# Mutational analysis of a nanobody designed against quinol monooxygenase

Target, quinol monooxygenase: MYTVAVSFIVPADRRDEFVAAALEDGRRSTADEPGTRAFDLITDAEDPNRFYLYEAYDDEAAFDAHCEGEHFAKFFEAVGGWAEGPTWLLRGTRVADPATV

Starting nanobody, numbered sequentially along the chain: QLQLVESGGGLVQAGGSMRLSCAASGTERIYFMGWHRQAPGKQRELVARIFKDITAYDDSVKGRFTISRDNTKNTVYLQMNSLKVEDTAVYYCAAQGSRVSDSGEIWDYWGQGTQVTVSS

Here is the predicted structure of the unmutated complex.
């Protein structure tokens, strides 16, 4: 499983707008895209204007398909002029669950 | 690693048009590319950015500026129409590579900048 984490910083007066757009992207992407497995929106513990997306895909090709998809496009057309991000925090392959050895 | 080379700046009369180009060279995968500008005494600000076919613009340039890319080259363009004196600035190309950041910086690479001067 291919895992991605990114961060965004948003203007204080546009936080609700960013949250709505990011949740819609995650909801539609996990429902409509077979290779998109998880999509979590997270607020930073200290900075209310900082958000994270934690995402999981079947593989890197599934991530690329999400990035070419209409739900990602709608998200970035909506927020990309004012949201600072995405900034890469993590990109990698999930190691197998050690409990299933 | 990437190198960004800008071209196309210069002097233009208000109401005129100008096209900027940014060619990226190197082996690193590019995600976002974008144009920023810095007017004298001001902070550098985003003008437009592009990832694949997805574009986003600052409100001040919507409807006048168009960012595009040549999918066969790592080249991004900024078509600037209906130019205003307030568009006068140094324009910088920027690119996001594949590196994980610990500082929150989007843009890993920057060009040298190209001057755009709009005269009345």
């Amino acid at each position: 499983m291919y895992t991605v984490a990114v961060s965004f910083i948003v203007p204080a007066d546009r936080r609700d707008e960013f949250v709505a757009a990011a949740l819609e992207d995650g909801r539609r992407s996990t429902a409509d895209e077979p290779g998109t497995r998880a999509f979590d929106l997270i607020t930073d513990a200290e900075d209310p204007n900082r958000f994270y997306l934690y995402e999981a895909y079947d593989d890197e090709a599934a991530f690329d398909a999400h990035c070419e998809g209409e739900h990602f496009a709608k998200f970035f057309e909506a927020v990309g002029g004012w949201a600072e991000g995405p900034t890469w925090l993590l990109r990698g392959t999930r190691v197998a669950d050690p409990a299933t050895v | 690693q990437l190198q960004l080379v800008e071209s196309g700046g210069g002097l233009v009369q208000a109401g005129g048009s100008m096209r900027l180009s940014c060619a990226a060279s190197g082996t690193e995968r590019i995600y976002f590319m974008g144009w920023h500008r810095q007017a004298p005494g001001k902070q550098r600000e985003l003008v437009a950015r592009i990832f694949k076919d997805i574009t986003a613009y600052d409100d001040s340039v919507k409807g006048r500026f168009t960012i595009s890319r040549d999918n066969t080259k790592n080249t991004v363009y900024l078509q600037m129409n209906s130019l205003k004196v307030e568009d006068t600035a140094v324009y910088y190309c920027a690119a996001q590579g594949s590196r994980v950041s610990d500082s929150g910086e989007i843009w890993d690479y920057w060009g040298q900048g190209t001057q755009v001067t709009v005269s009345s």

Binding has not been measured, and all structures and outcomes here are computed predictions.

## 1. I106W

With I106W in CDR3, the nanobody is predicted to bind more tightly than the starting design. The isoleucine rests on target E84 and G85, and the larger indole extends that contact to T87. The wider coverage may outweigh the loss of a hydrogen bond from the binder's G104 backbone to T87. This variant becomes the baseline.

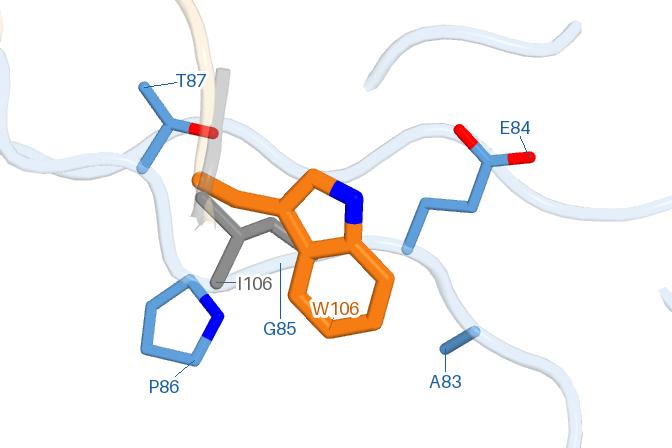
I106W beside target A83 to T87, with the old side chain in gray, the new one in orange and target residues in blue. Throughout, dashed lines are the polar contacts of just the one model drawn; only those that persist from model to model count as bonds in the text.

## 2. D53G

The CDR2 mutation D53G leaves predicted binding essentially unchanged. Neither aspartate nor glycine makes lasting contact with the target, which suggests that the carboxylate contributes little. The baseline keeps D53.

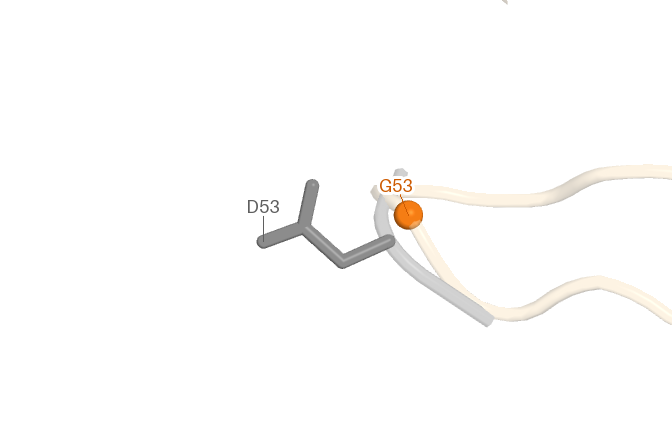
D53G, with no target residue near enough to be drawn.

## 3. Q96L

By the model, Q96L in CDR3 makes binding less likely. The glutamine hydrogen-bonds to the backbone of target P86, whereas leucine offers only nonpolar contact with P86 and W88. Binder W106 also loses contact with target T87. Packing appears to be a poor substitute for the polar bond, and Q96 is retained.

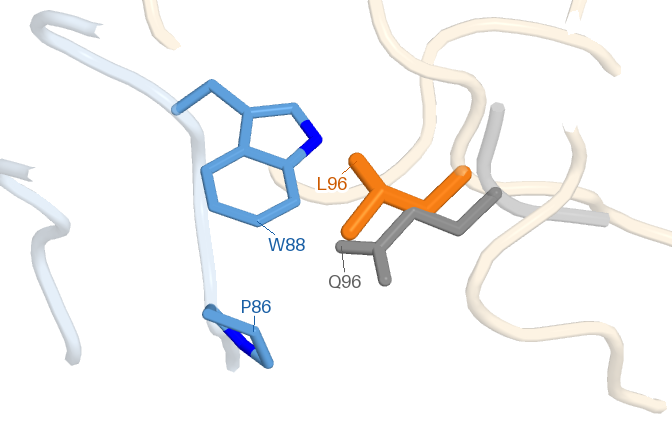
Q96L next to target P86 and W88.

## 4. Y31F

The CDR1 variant Y31F is predicted to bind more tightly than the baseline. Removing the hydroxyl gives up a hydrogen bond to target R91, but the ring stays against W88 and now also meets C67 and F72. This largely hydrophobic patch plausibly suits a ring with no polar group to bury. The baseline now carries Y31F+I106W.

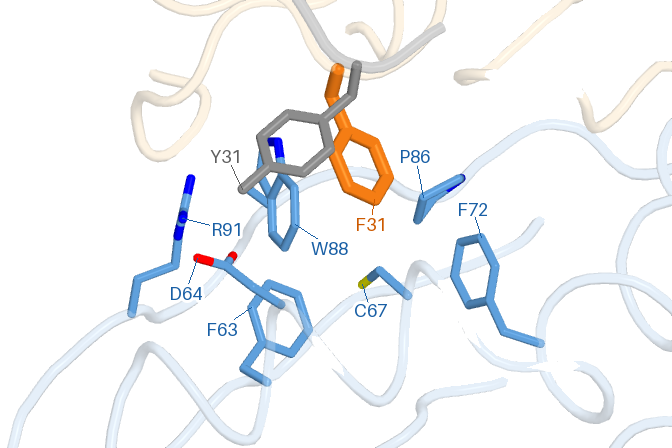
Y31F among target residues including C67, F72, W88 and R91.

## 5. F31Y+D53G+V100I+W106A

Weaker binding is predicted for F31Y+D53G+V100I+W106A. The restored tyrosine loses target C67 and F72, and the small alanine touches T87 but no longer covers E84 and G85. Binder I100 adds contact with target W88, while binder G53 remains uninvolved. Undoing both earlier gains is a likely cause, although the individual effects cannot be separated. None of these mutations is kept.

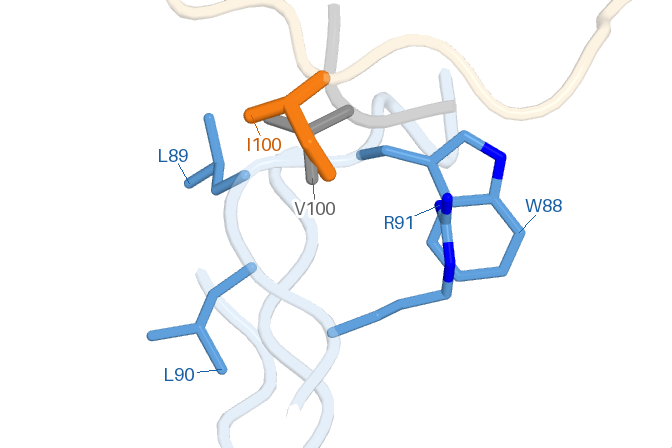
V100I alongside target W88, L89, L90 and R91.

## 6. W106L

On this baseline, W106L is predicted to bind much more weakly. Leucine still lies against target E84 and G85 but does not reach T87. Further away, the backbone hydrogen bond between binder S101 and target W88 disappears, and binder F31 trades target C67 and F72 for F63. The penalty may therefore reflect how the loops settle in this particular sequence more than any mismatch of leucine itself. W106 stays.

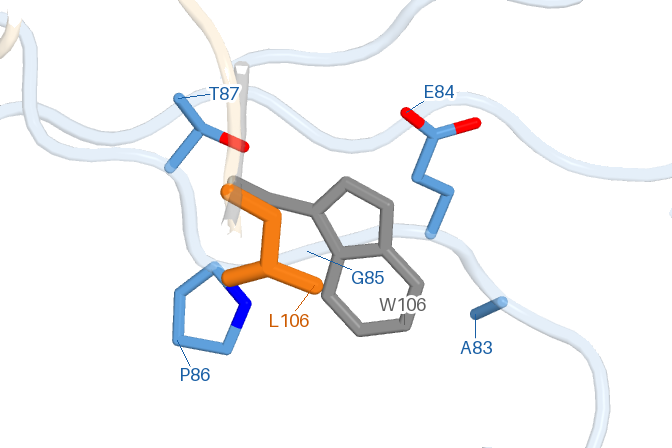
W106L beside target A83 to T87.

## 7. G104Q

G104Q, in CDR3, is less likely to bind, by the model. The glycine only grazes target T87, whereas glutamine reaches target R50, lying against it and forming a hydrogen bond. These added contacts do not explain the decline. One possibility is that the loop prefers a backbone shape most easily adopted by glycine. The baseline is unchanged.

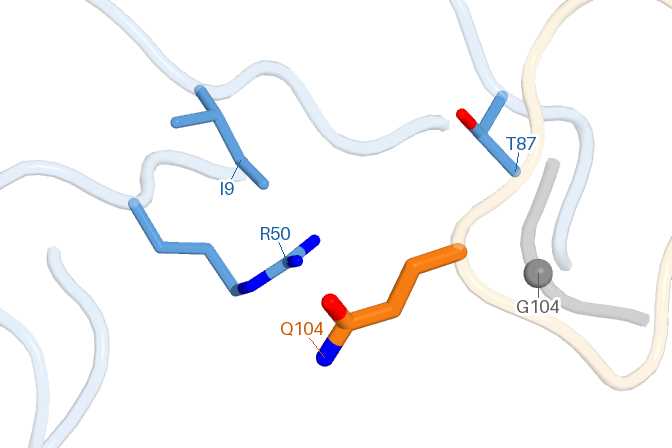
G104Q with target I9, R50 and T87.

## 8. G104T

Predicted binding is far weaker with G104T. Threonine makes only marginal contact with target R50 and T87, although binder V100 gains contact with target W88 and R91. A β-branched residue restricts the backbone more than glutamine does, so the larger penalty fits a conformational role for glycine. G104 is retained.

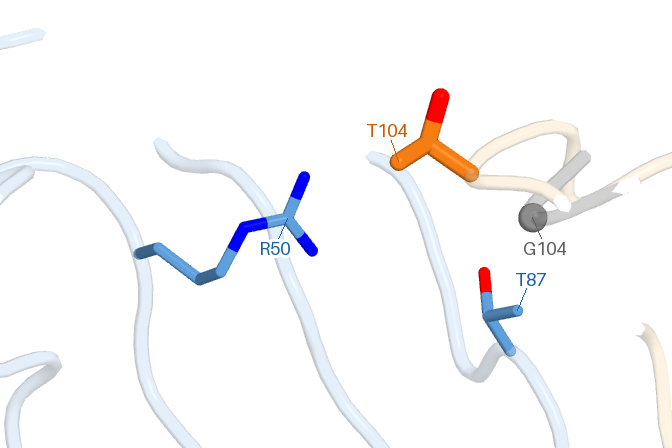
G104T near target R50 and T87.

## 9. E28D+F51Y+I54L+S98R

The combination E28D+F51Y+I54L+S98R is about as likely to bind as the baseline, by the model. In CDR2, Y51 and L54 keep their predecessors' contacts and add target F76, while CDR1 position 28 stays out of the interface. In CDR3, R98 retains the backbone hydrogen bond to target R91, lies against F63, W88 and R91, and forms a salt bridge with D64.

However, binder R29 loses its own bridge to D64, and the new arginine sits close to the positive charge of target R91. The hydrogen bond from binder G97 to target W88 is also lost. Gains and losses seem to cancel, and the baseline stands.

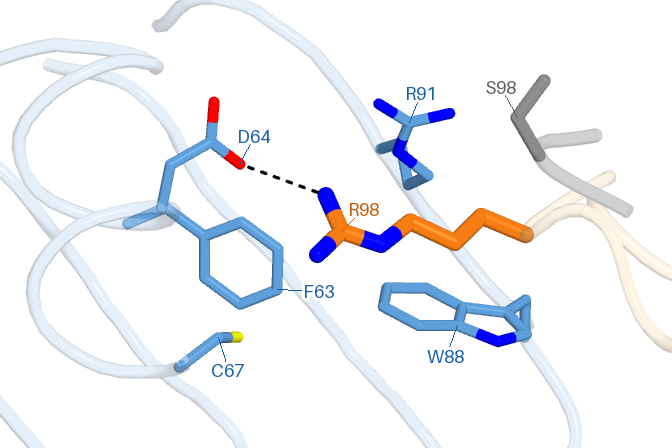
S98R among target F63, D64, C67, W88 and R91.

## 10. F51E

The model makes the CDR2 variant F51E much less likely to bind. Phenylalanine sits against C67 and F72 in the target's helical region, and glutamate scarcely reaches either. The probable cost is lost hydrophobic packing, together with a charge placed beside a nonpolar surface. The baseline keeps F51.

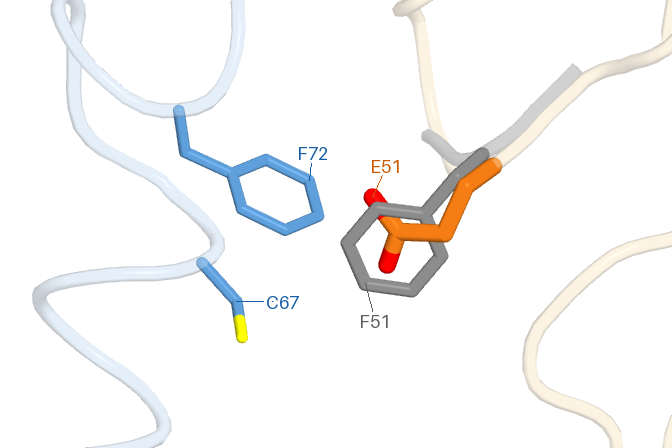
F51E facing target C67 and F72.

## 11. I54G

I54G, also in CDR2, is predicted to bind far more weakly. Isoleucine covers target F72 and A73, whereas glycine merely brushes F76 and E77. Binder F51 and A56 gain contact with target F76, but binder F31 loses target C67 and F72. A nonpolar side chain at position 54 appears to help seat the nanobody on this helix, and the mutation is dropped.

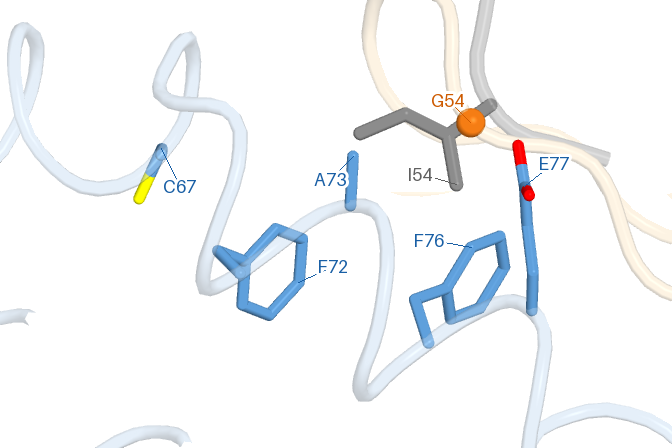
I54G with target C67, F72, A73, F76 and E77.

## 12. S101G

The CDR3 mutation S101G weakens predicted binding. Serine and glycine form the same main-chain hydrogen bond with target W88, so the contacts offer no explanation. Glycine may make this segment more flexible and costlier to order against the target strand. S101 remains in the baseline.

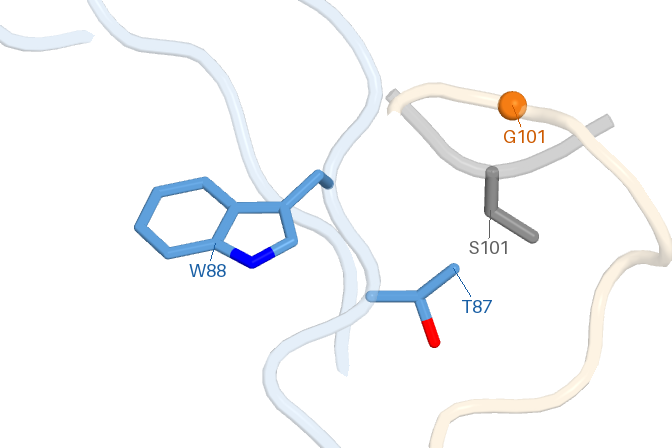
S101G next to target T87 and W88.

## 13. R29Y+Q96I+V100I+G104R

With R29Y+Q96I+V100I+G104R, binding is much less likely, by the model. Binder Y29 forfeits the salt bridge to target D64, and binder I96 cannot hydrogen-bond to the backbone of target P86. The new R104 hydrogen-bonds to target Y52 but brings a positive charge close to target R50. Binder I100 again adds contact with target W88. Lost polar bonds and charge repulsion could both contribute, though no single cause is isolated. The variant is set aside.

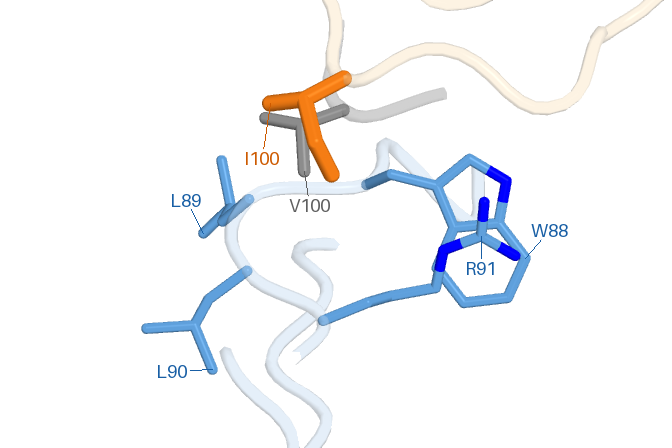
V100I against target W88 to R91.

## 14. F31V+R49N+Q96L+S98F

F31V+R49N+Q96L+S98F is predicted to bind more weakly. Valine loses the contacts that the binder's F31 ring makes with target C67, F72 and W88. In CDR2, R49 hydrogen-bonds to the target backbone at G80, A83 and G85, and the shorter asparagine keeps only the bond to G80. Binder L96 again lacks the bond to target P86, while binder F98 preserves the backbone bond to target R91 and adds packing there. Any of the losses may matter, and the baseline is unchanged.

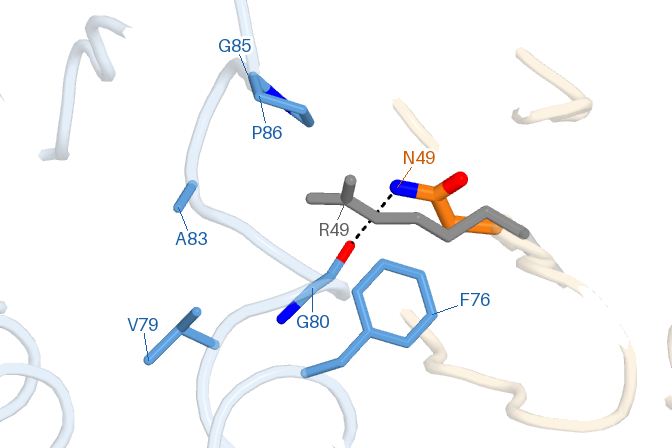
R49N with target residues including F76, G80, A83 and G85.

## 15. Y57L

By the model, Y57L in CDR2 lowers the likelihood of binding. Both side chains only skim target G81, so direct contact does not account for the result. Binder F31 and I54 both lose target F72, with I54 gaining F76 and E77, which suggests that the tyrosine helps position the loops indirectly. Y57 is kept.

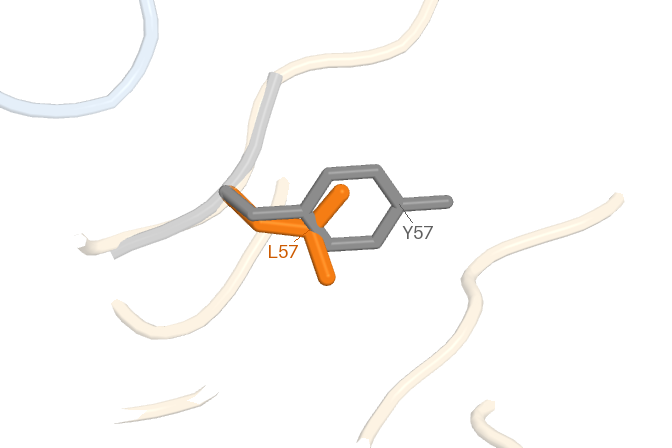
Y57L, with no target residue close enough to appear.

## 16. W106K

Much weaker binding is predicted for W106K. Lysine stays against target E84 and G85 and forms a salt bridge with E84, but contact with T87 is lost. Binder F31 also comes away from target C67 and F72. The ion pair apparently cannot make up for the reduced packing, and the mutation is not adopted.

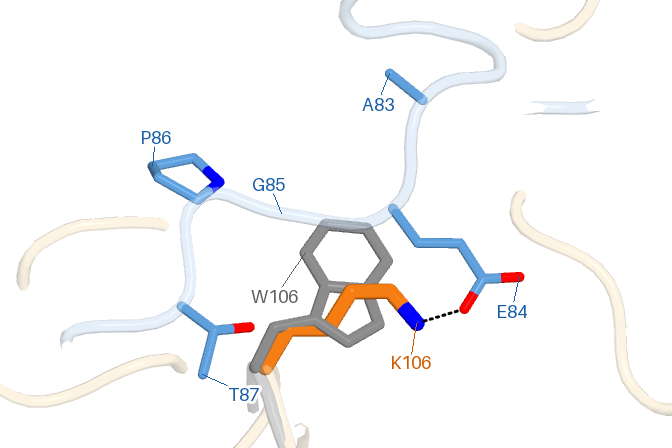
W106K beside target A83, E84, G85, P86 and T87.

## 17. F32W+I54V+E105T+W106L

The variant F32W+I54V+E105T+W106L is predicted to bind more tightly and becomes the baseline. In CDR1, W32 places a larger ring on the same target residues as phenylalanine: F72, F76 and P86. Binder V54 preserves contact with target F72 and A73, and binder T105, like the glutamate before it, only grazes target T87. Binder L106 leaves target E84, rests on G85 and P86, and hydrogen-bonds through its backbone to T87. Elsewhere, binder F31 exchanges target C67 and F72 for R91, and binder K52 picks up C67.

W106L alone is strongly unfavorable in variant 6, so its effect evidently depends on the accompanying mutations. Here the leucine sits differently, and the bond between binder S101 and target W88 survives. The gain cannot be assigned to any one mutation.

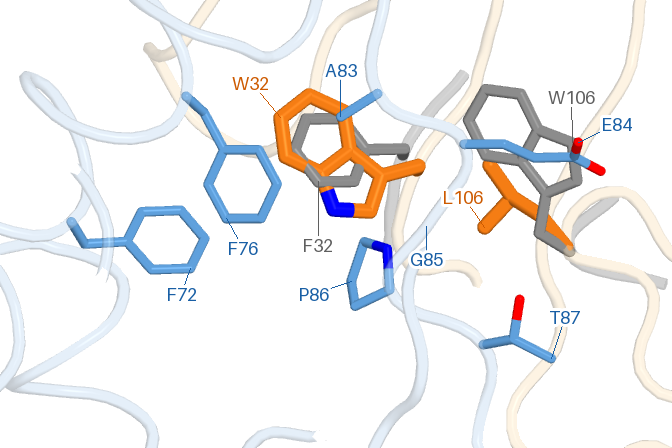
W106L and F32W with target F72, F76 and A83 to T87.

## Final design and target preferences

Variant 17 is the best design overall. It carries Y31F+F32W+I54V+E105T+I106L relative to the starting nanobody and is predicted to bind much more tightly, with a confidently modelled interface.

Final sequence: QLQLVESGGGLVQAGGSMRLSCAASGTERIFWMGWHRQAPGKQRELVARIFKDVTAYDDSVKGRFTISRDNTKNTVYLQMNSLKVEDTAVYYCAAQGSRVSDSGTLWDYWGQGTQVTVSS

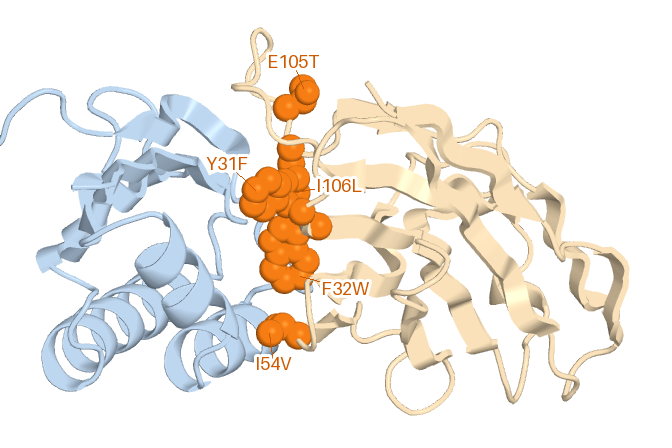
The final complex, with the target in pale blue, the binder in pale orange and side chains that differ from the start as orange spheres.

The predictions favor nonpolar coverage of the target surface formed by C67, F72, A73, F76, P86 and W88. On the binder, this means phenylalanine in preference to tyrosine at 31, aromatic rings at 32 and 51, and an aliphatic side chain at 54. Position 106 suits a hydrophobic residue that also engages target T87: tryptophan, or leucine in the context of the final mutations.

Around this core, the favored designs keep hydrogen bonds from binder R49 and Q96 to the backbone of the target's G80 to P86 loop. The CDR3 backbone at G97, S98 and S101 bonds to the target strand at W88 and R91. Binder R29 forms salt bridges with target E60 and D64, and binder K52 with target E68.

The predictions argue against glutamate at binder position 51, lysine at 106, glycine at 54 or 101, and nonpolar replacements for Q96. They also favor leaving G104 and Y57 in place, although both make little direct contact. An added salt bridge or hydrogen bond is not sufficient to improve predicted binding, so each mutation is best judged together with its effects on the rest of the interface.